# Substitutions in a nanobody directed against pyrroline-5-carboxylate reductase

The target is a pyrroline-5-carboxylate reductase family protein from Mycobacteriales, possibly a single domain of it.

Target sequence: MTRIAIIGGGKIGEALISGLLQAGHAIRDLVVAEQYQPRAEELIAEYSIRVSTIADAAEGADVIVVAVKPNDVESALTELAKVDLDGDLEQLIVS

Starting nanobody, numbered sequentially rather than by an antibody scheme: EVKLVESGGGLVQPGGSLRLSCAASGSISDFYFVGWYRQTPGKQRDLVADINRRDVPMYGDSVKGRFTISRDNTKNTVYLQMNSLKPEDTAVYYCYGQDKNLVKYWGQGTQVTVSS

The two are predicted to dock like this:
Amino acid sequence: MTRIAIIGGGKIGEALISGLLQAGHAIRDLVVAEQYQPRAEELIAEYSIRVSTIADAAEGADVIVVAVKPNDVESALTELAKVDLDGDLEQLIVS
Amino acid sequence: EVKLVESGGGLVQPGGSLRLSCAASGSISDFYFVGWYRQTPGKQRDLVADINRRDVPMYGDSVKGRFTISRDNTKNTVYLQMNSLKPEDTAVYYCYGQDKNLVKYWGQGTQVTVSS
């Protein structure tokens, strides 16, 4: 089972969540990093997806997808750089 | 700061049942998720079950159909009914929660042992 961390819960992040679920990925293998509470609550209500910090979402993930707006990419990558990513990370995708 | 305390663990024979309780020292109604993880020695903690703010449960594949999670927000308590227990369910079971500020809370764990 592949654990996927989705950094950012905006429109791109949500499209990824929806697409992965339709492709048969289990919701329990997905986590989204979204710090804006109203948006996090919408995603939980719609998908029952786990929400966390960037650091917690990235820890132990097999795939990390950076799905934030272009203006936020540097900040997201800075937070990801603080995480001790072990050798189990298979892919890092920046959108 | 919310404190989580588990109870209900113990020794049970295969096919038996146990009910775990997790008492919270404060309100859990605002938590994004509350539930249970379990851990065997040398392995990562695995999700057993949790329940979100809208009372939608999520179960690990190995326990679906055998375990039922519920909560009572007026008592700030989370329950895990475990039926048809198997030796592979032997683990330390941890109550956990995550509030809307993304702070995670963990209990101290309760041992469940399924053995003849």

Everything said here about structure and binding is inferred from computed models, not from measurement.

## The binder face around target Ile44 and Arg50

The first variant combines F33Y in CDR1 with D50Y, N52T and M58Y in CDR2. In the starting design, the initial baseline, Phe33 lies against target Ile44, Ile49 and Arg50, and Asp50 forms a salt bridge with that arginine. Asn52 touches target Ile44 and hydrogen-bonds to Ser48, while Met58 meets target Ile27 and Arg28. The variant is predicted to bind far more weakly and cannot be placed reliably on the target. Loss of the salt bridge is a plausible cause, although no substitution is isolated.

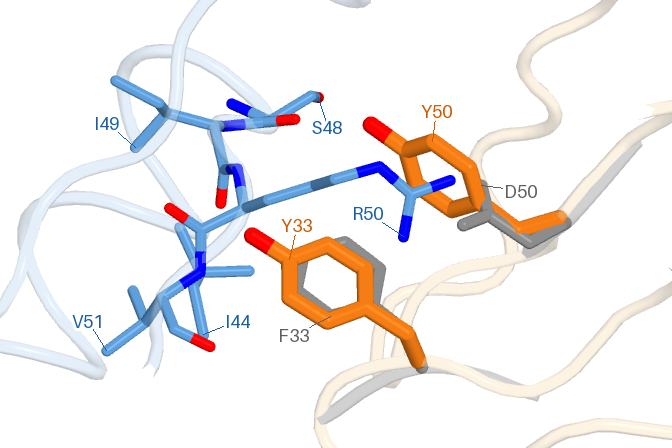
F33Y and D50Y are overlaid on the baseline pose near target Ile44 and Arg50, with old side chains in gray, new ones in orange and target residues in blue. In every panel, a dashed line is a polar contact in that particular model; only those that persist from model to model count as bonds in the text.

F33W alone enlarges the binder ring that sits against target Ile44, Ile49 and Arg50. It is predicted to be tolerated, with no clear gain, so Phe33 stays. The tryptophan keeps Ile44 and Arg50 and exchanges Ile49 for Ser48, while framework Gln44 of the binder loses a hydrogen bond to target Arg3. The site appears to accept a larger aromatic group without rewarding it.

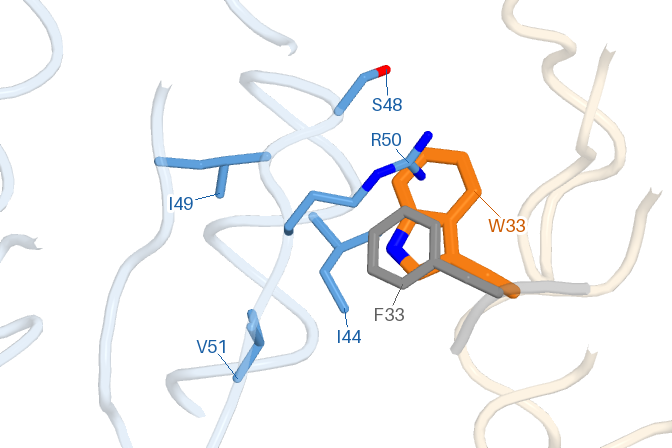
F33W is shown with target Ile44, Ser48, Ile49 and Arg50.

The next variant carries Y32R, D50G, V56L and L102F. Besides Asp50, the partner of target Arg50, these replace Tyr32, which rests on helical target residues Ala40, Glu41 and Ile44, and Val56, which grazes target Ser48. Leu102, in CDR3, covers target Val51, Ser52 and Thr53. The result is a large predicted loss, with no dependable binding mode. An aromatic contact, a charge pair and an aliphatic contact are altered together, and any of them could be responsible.

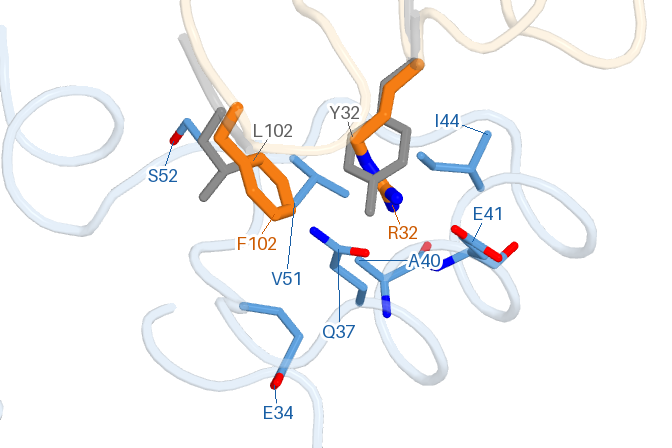
Y32R and L102F are superimposed on the baseline pose near target Ala40, Glu41, Ile44, Val51 and Ser52.

## CDR3 and the target loop from Val51 to Thr53

Q98I and N101R replace two amides in CDR3, of which Gln98 hydrogen-bonds to the backbone of target Val51 and Asn101 to target Gln37. The pair is expected to enhance affinity and becomes the baseline. Ile98 rests against target Ser52, Arg101 only brushes Gln37, and binder Asn52 loses its hydrogen bond to Ser48. The contacts do not readily explain the gain, but they suggest that these hydrogen bonds are dispensable.

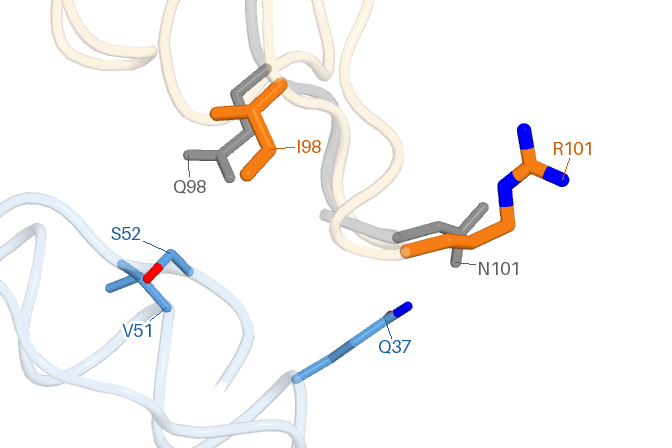
Q98I and N101R appear beside target Gln37, Val51 and Ser52.

L102I changes only the branching of a binder side chain that now touches target Gln35, Val51, Ser52 and Thr53. It is predicted to be severely damaging. Isoleucine no longer reaches Thr53, and elsewhere binder Tyr32, Asn52 and Arg54 lose contact with target Ala40, Ile44 and Ala45, respectively. A new hydrogen bond from Tyr32 to target Glu41 and a contact between binder Gln44 and target Arg3 evidently do not compensate. Since the two isomers are similarly hydrophobic, shape probably matters here, with the branch near the backbone shifting how the binder sits.

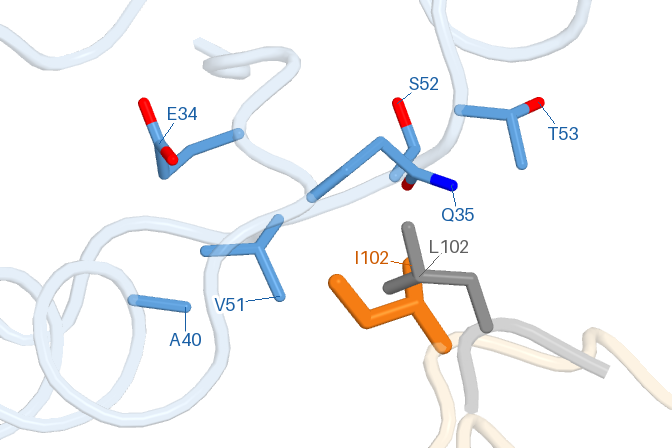
L102I is shown among target Gln35, Val51, Ser52 and Thr53.

Y59F and L102M remove the hydroxyl from a CDR2 tyrosine at the edge of target Arg28 and put an unbranched chain in place of the leucine spanning target Gln35 and Val51 to Thr53. Together they are expected to reduce affinity sharply. Phe59 remains marginal, whereas Met102 keeps only Val51 and Ser52. Binder Asp61 moves against target Arg28, but Tyr32 and Asn52 again lose Ala40 and Ile44 on the target. The resemblance to L102I points to the methionine, without excluding a role for Y59F.

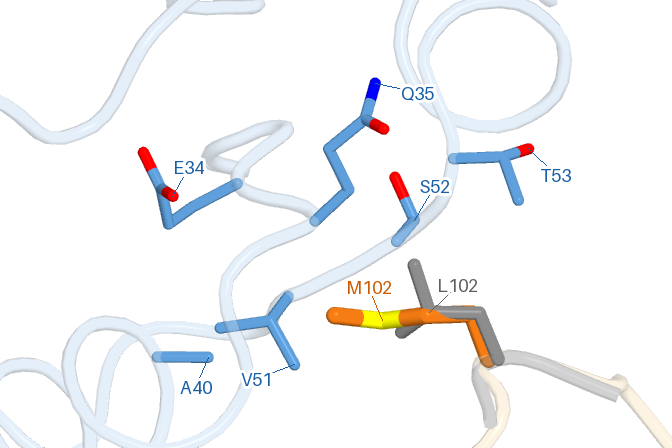
L102M is drawn with target Gln35, Val51, Ser52 and Thr53.

## CDR1, CDR2 and their partners on the target

Y32N and F33P replace both adjacent rings of CDR1. In this baseline Tyr32 contacts target Ala40, Glu41, Ile44 and Val51, and Phe33 contacts target Ile44, Ile49 and Arg50. Much weaker binding is predicted, and the modelled placement is uncertain. The smaller residues probably leave Ile44 poorly covered, and proline may also distort the loop.

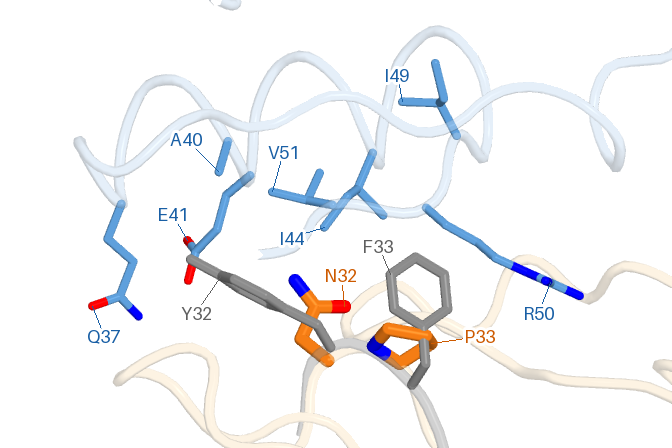
Y32N and F33P are laid over the baseline pose near target Ala40, Glu41, Ile44 and Arg50.

R54Y substitutes a CDR2 arginine that touches target Ala45. This change is predicted to be advantageous and is carried forward. Tyr54 retains Ala45 and also reaches target Ile44. A flat ring is likely a better cover for these nonpolar helix residues than a flexible, charged chain.

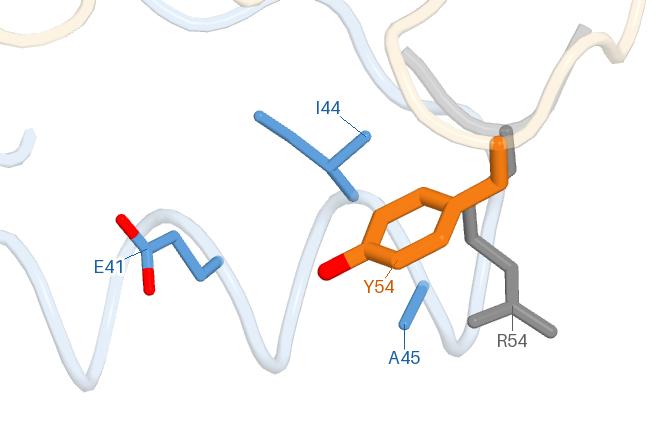
R54Y is shown beside target Glu41, Ile44 and Ala45.

Y54E and I98Y then alter the tyrosine over target Ile44 and Ala45 and the CDR3 isoleucine, which in this baseline only skims target Val51. The combination is expected to hurt binding badly. Tyr98 lies against target Ser52 and Asp56 and hydrogen-bonds to Asp56 and the Thr53 backbone, but Glu54 keeps only a faint contact with Ala45. A carboxylate is probably ill suited to a nonpolar patch near target Glu41, though the bulk of Tyr98 could also carry a cost.

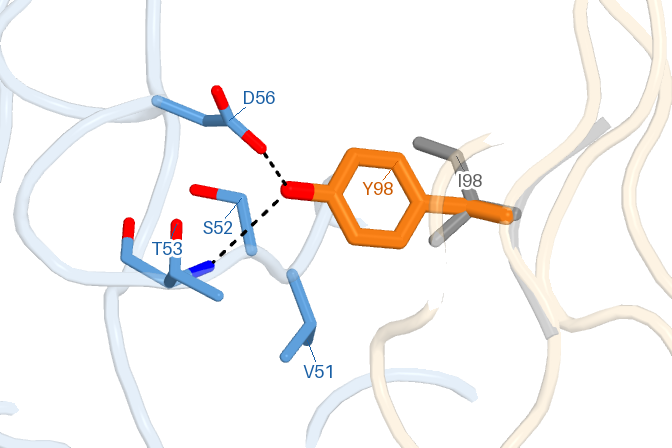
I98Y is drawn with target Val51, Ser52, Thr53 and Asp56.

D50Q replaces the binder aspartate paired with target Arg50 by a longer, neutral amide. On its own it produces a large predicted loss and leaves no trustworthy pose. Glutamine can form hydrogen bonds but cannot balance the arginine's charge, so the salt bridge appears central. This may also help explain the earlier variants containing D50Y and D50G.

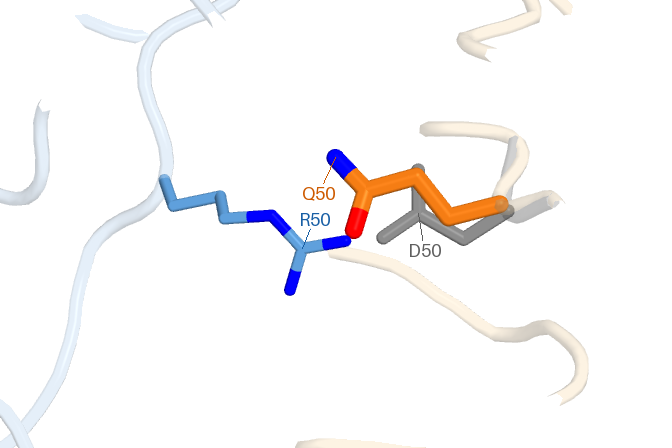
D50Q is overlaid on the baseline pose opposite target Arg50.

## The central contacts and the flank at target Asp56

The following variant joins F33Y, N52S, Y96W and K104R. Phe33 contacts target Ile44, Ile49 and Arg50, and Asn52 also meets Ile44. In CDR3, Tyr96 hydrogen-bonds to target Arg50 and Lys104 forms a salt bridge with target Asp56. Predicted affinity is essentially unchanged, and the baseline is retained.

Tyr33 keeps the ring's contacts, adds target Ser48, and hydrogen-bonds to the backbone of Ser48 and Ile49. Arg104 pairs with both Asp56 and Glu59 of the target, and binder Ile98 regains target Ser52. In contrast, Ser52 of the binder scarcely reaches Ile44, and Trp96 has no persistent contact. Gains and losses may cancel, or the preserved ring and positive charge may be what chiefly matters.

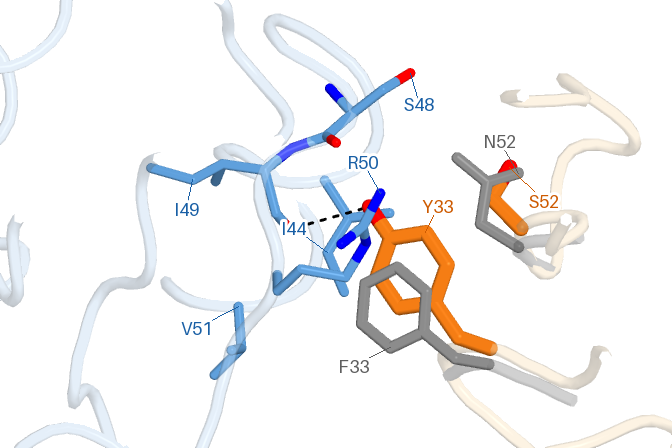
F33Y and N52S appear with target Ile44, Ser48, Ile49 and Arg50.

F33L exchanges the binder ring against target Ile44, Ile49 and Arg50 for a smaller aliphatic group. It is expected to reduce affinity greatly, and no reliable arrangement of the complex emerges. Because tryptophan is accepted here, as is tyrosine in combination, the position seems to need a broad aromatic surface, with hydrophobicity alone being insufficient.

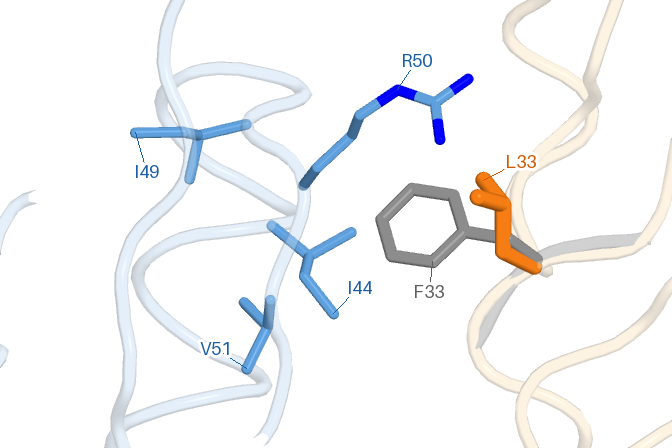
F33L is superimposed on the baseline pose beside target Ile44, Ile49, Arg50 and Val51.

Y32M, D50Y, Y96P and L102I affect all three CDRs. They replace the tyrosine on target Ala40, Glu41 and Ile44, the aspartate and tyrosine that engage target Arg50, and the leucine against target Gln35 and Val51 to Thr53. This variant is predicted to bind much more weakly, without a well-defined pose. Both L102I and removal of Asp50 are already predicted to be damaging alone, so little can be concluded about Met32 or Pro96.

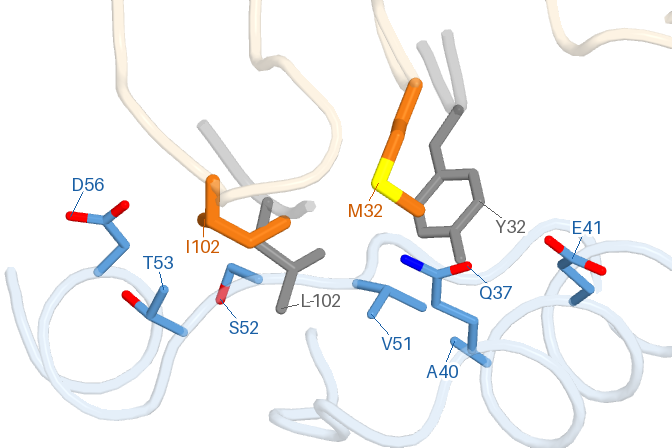
L102I and Y32M are laid over the baseline pose near target Ala40, Glu41, Val51, Ser52 and Thr53.

K104E reverses the charge of the binder lysine that lies against target Asp56 and forms a salt bridge with it. The substitution is predicted to be highly damaging, and the binder can no longer be positioned with confidence. Glutamate would face an acidic surface that includes target Asp56 and Glu59, probably turning attraction into repulsion. The apparent acceptance of arginine here fits that reading.

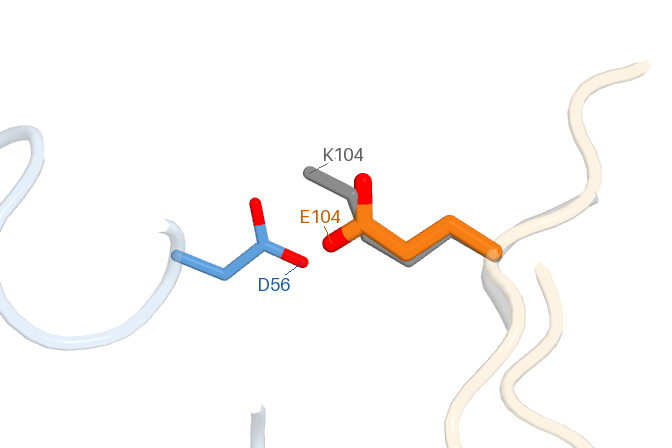
K104E is overlaid on the baseline pose next to target Asp56.

## The target helix from Gln37 to Ala45

N52M and Y54M introduce methionines into CDR2, where Asn52 touches target Ile44 and Tyr54 covers Ile44 and Ala45. A large loss is predicted. Met52 contacts target Ser48 instead, and Met54 makes no lasting contact, although binder Gln44 regains its hydrogen bond to target Arg3. Both positions thus leave Ile44, suggesting that flexible nonpolar chains do not reproduce the original fit.

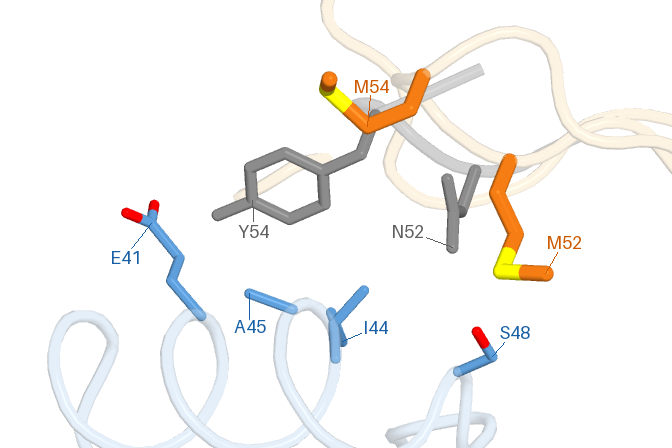
N52M and Y54M are shown with target Ile44, Ala45 and Ser48.

Y54F removes only the hydroxyl from the binder ring over target Ile44 and Ala45. It is expected neither to help nor to hurt appreciably, and Tyr54 remains in the baseline. Phenylalanine makes the same contacts, which implies that the ring is the useful part of this side chain.

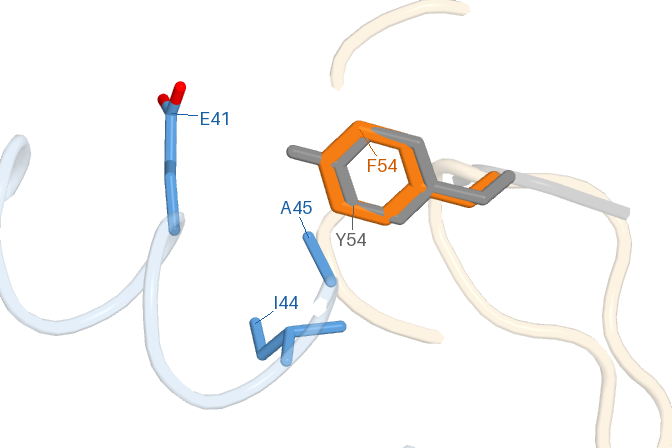
Y54F is drawn beside target Glu41, Ile44 and Ala45.

D30N, Y32W, R53M and Y54F are made together across CDR1 and CDR2. Asp30 has no consistent target contact, Tyr32 rests on target Ala40, Glu41 and Ile44, Arg53 forms a salt bridge with Glu41, and Tyr54 covers Ile44 and Ala45. The variant is predicted to bind more tightly and becomes the baseline.

Asn30 stays away from the target, while Trp32 keeps the tyrosine's contacts and extends to Gln37. Met53 gives up the salt bridge but lies against Glu41, which Phe54 now also touches. Broader coverage of the helix plausibly accounts for the predicted gain. Y54F is neutral alone, so the benefit probably involves the other substitutions, whose shares cannot be separated.

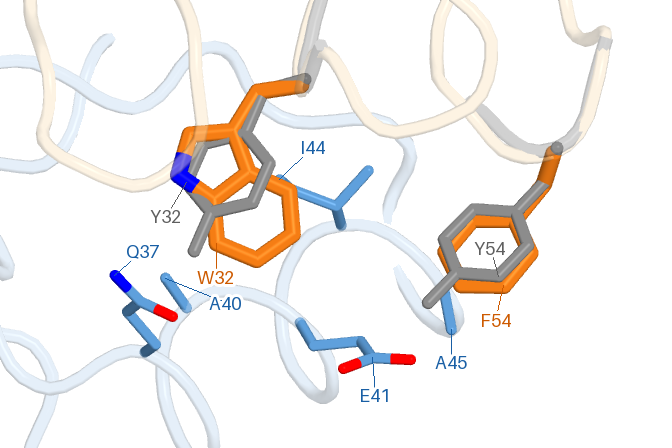
Y32W and Y54F appear along target Gln37, Ala40, Glu41, Ile44 and Ala45.

## The interface as a whole

This last variant is the best design overall. It differs from the start by D30N, Y32W, R53M, R54F, Q98I and N101R, has a confidently modelled interface, and is predicted to bind far more tightly than the starting nanobody.

Final sequence: EVKLVESGGGLVQPGGSLRLSCAASGSISNFWFVGWYRQTPGKQRDLVADINMFDVPMYGDSVKGRFTISRDNTKNTVYLQMNSLKPEDTAVYYCYGIDKRLVKYWGQGTQVTVSS

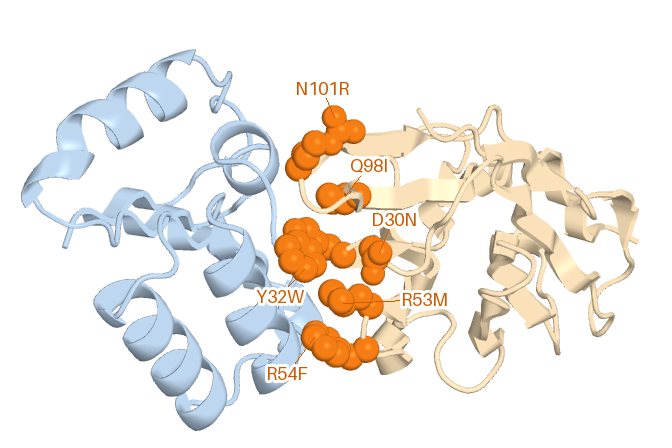
The final complex is shown with the target in pale blue, the binder in pale orange and the side chains that differ from the start as orange spheres.

The predictions favor a binder that surrounds target Ile44 with aromatic rings. Binder position 33 suits phenylalanine or another aromatic residue, reaching across to target Arg50, and position 54 suits tyrosine or phenylalanine over Ile44 and Ala45. Tryptophan at position 32 and methionine at 53 cover more of the same helix, although they are supported only in combination. Leucine is preferred at 102, against target Gln35 and Val51 to Thr53.

The predictions also favor complementary charges, with aspartate at binder position 50 facing target Arg50 and lysine, or probably arginine, at 104 facing target Asp56. The final model retains a salt bridge from binder Asp61 to target Arg28, the adjacent Met58 contact, and a hydrogen bond from the Lys100 backbone to target Gln37, but none of these is tested in isolation.

The changes to avoid, on this computed evidence, are neutralizing Asp50, placing an acid at 104, removing the ring at 33 and reshaping Leu102. Glutamate and methionine at 54 are also suspect. Additional hydrogen bonds are a poor guide to predicted affinity on this surface, where well-fitted nonpolar side chains and the charge pairs at target Arg50 and Asp56 appear to matter more.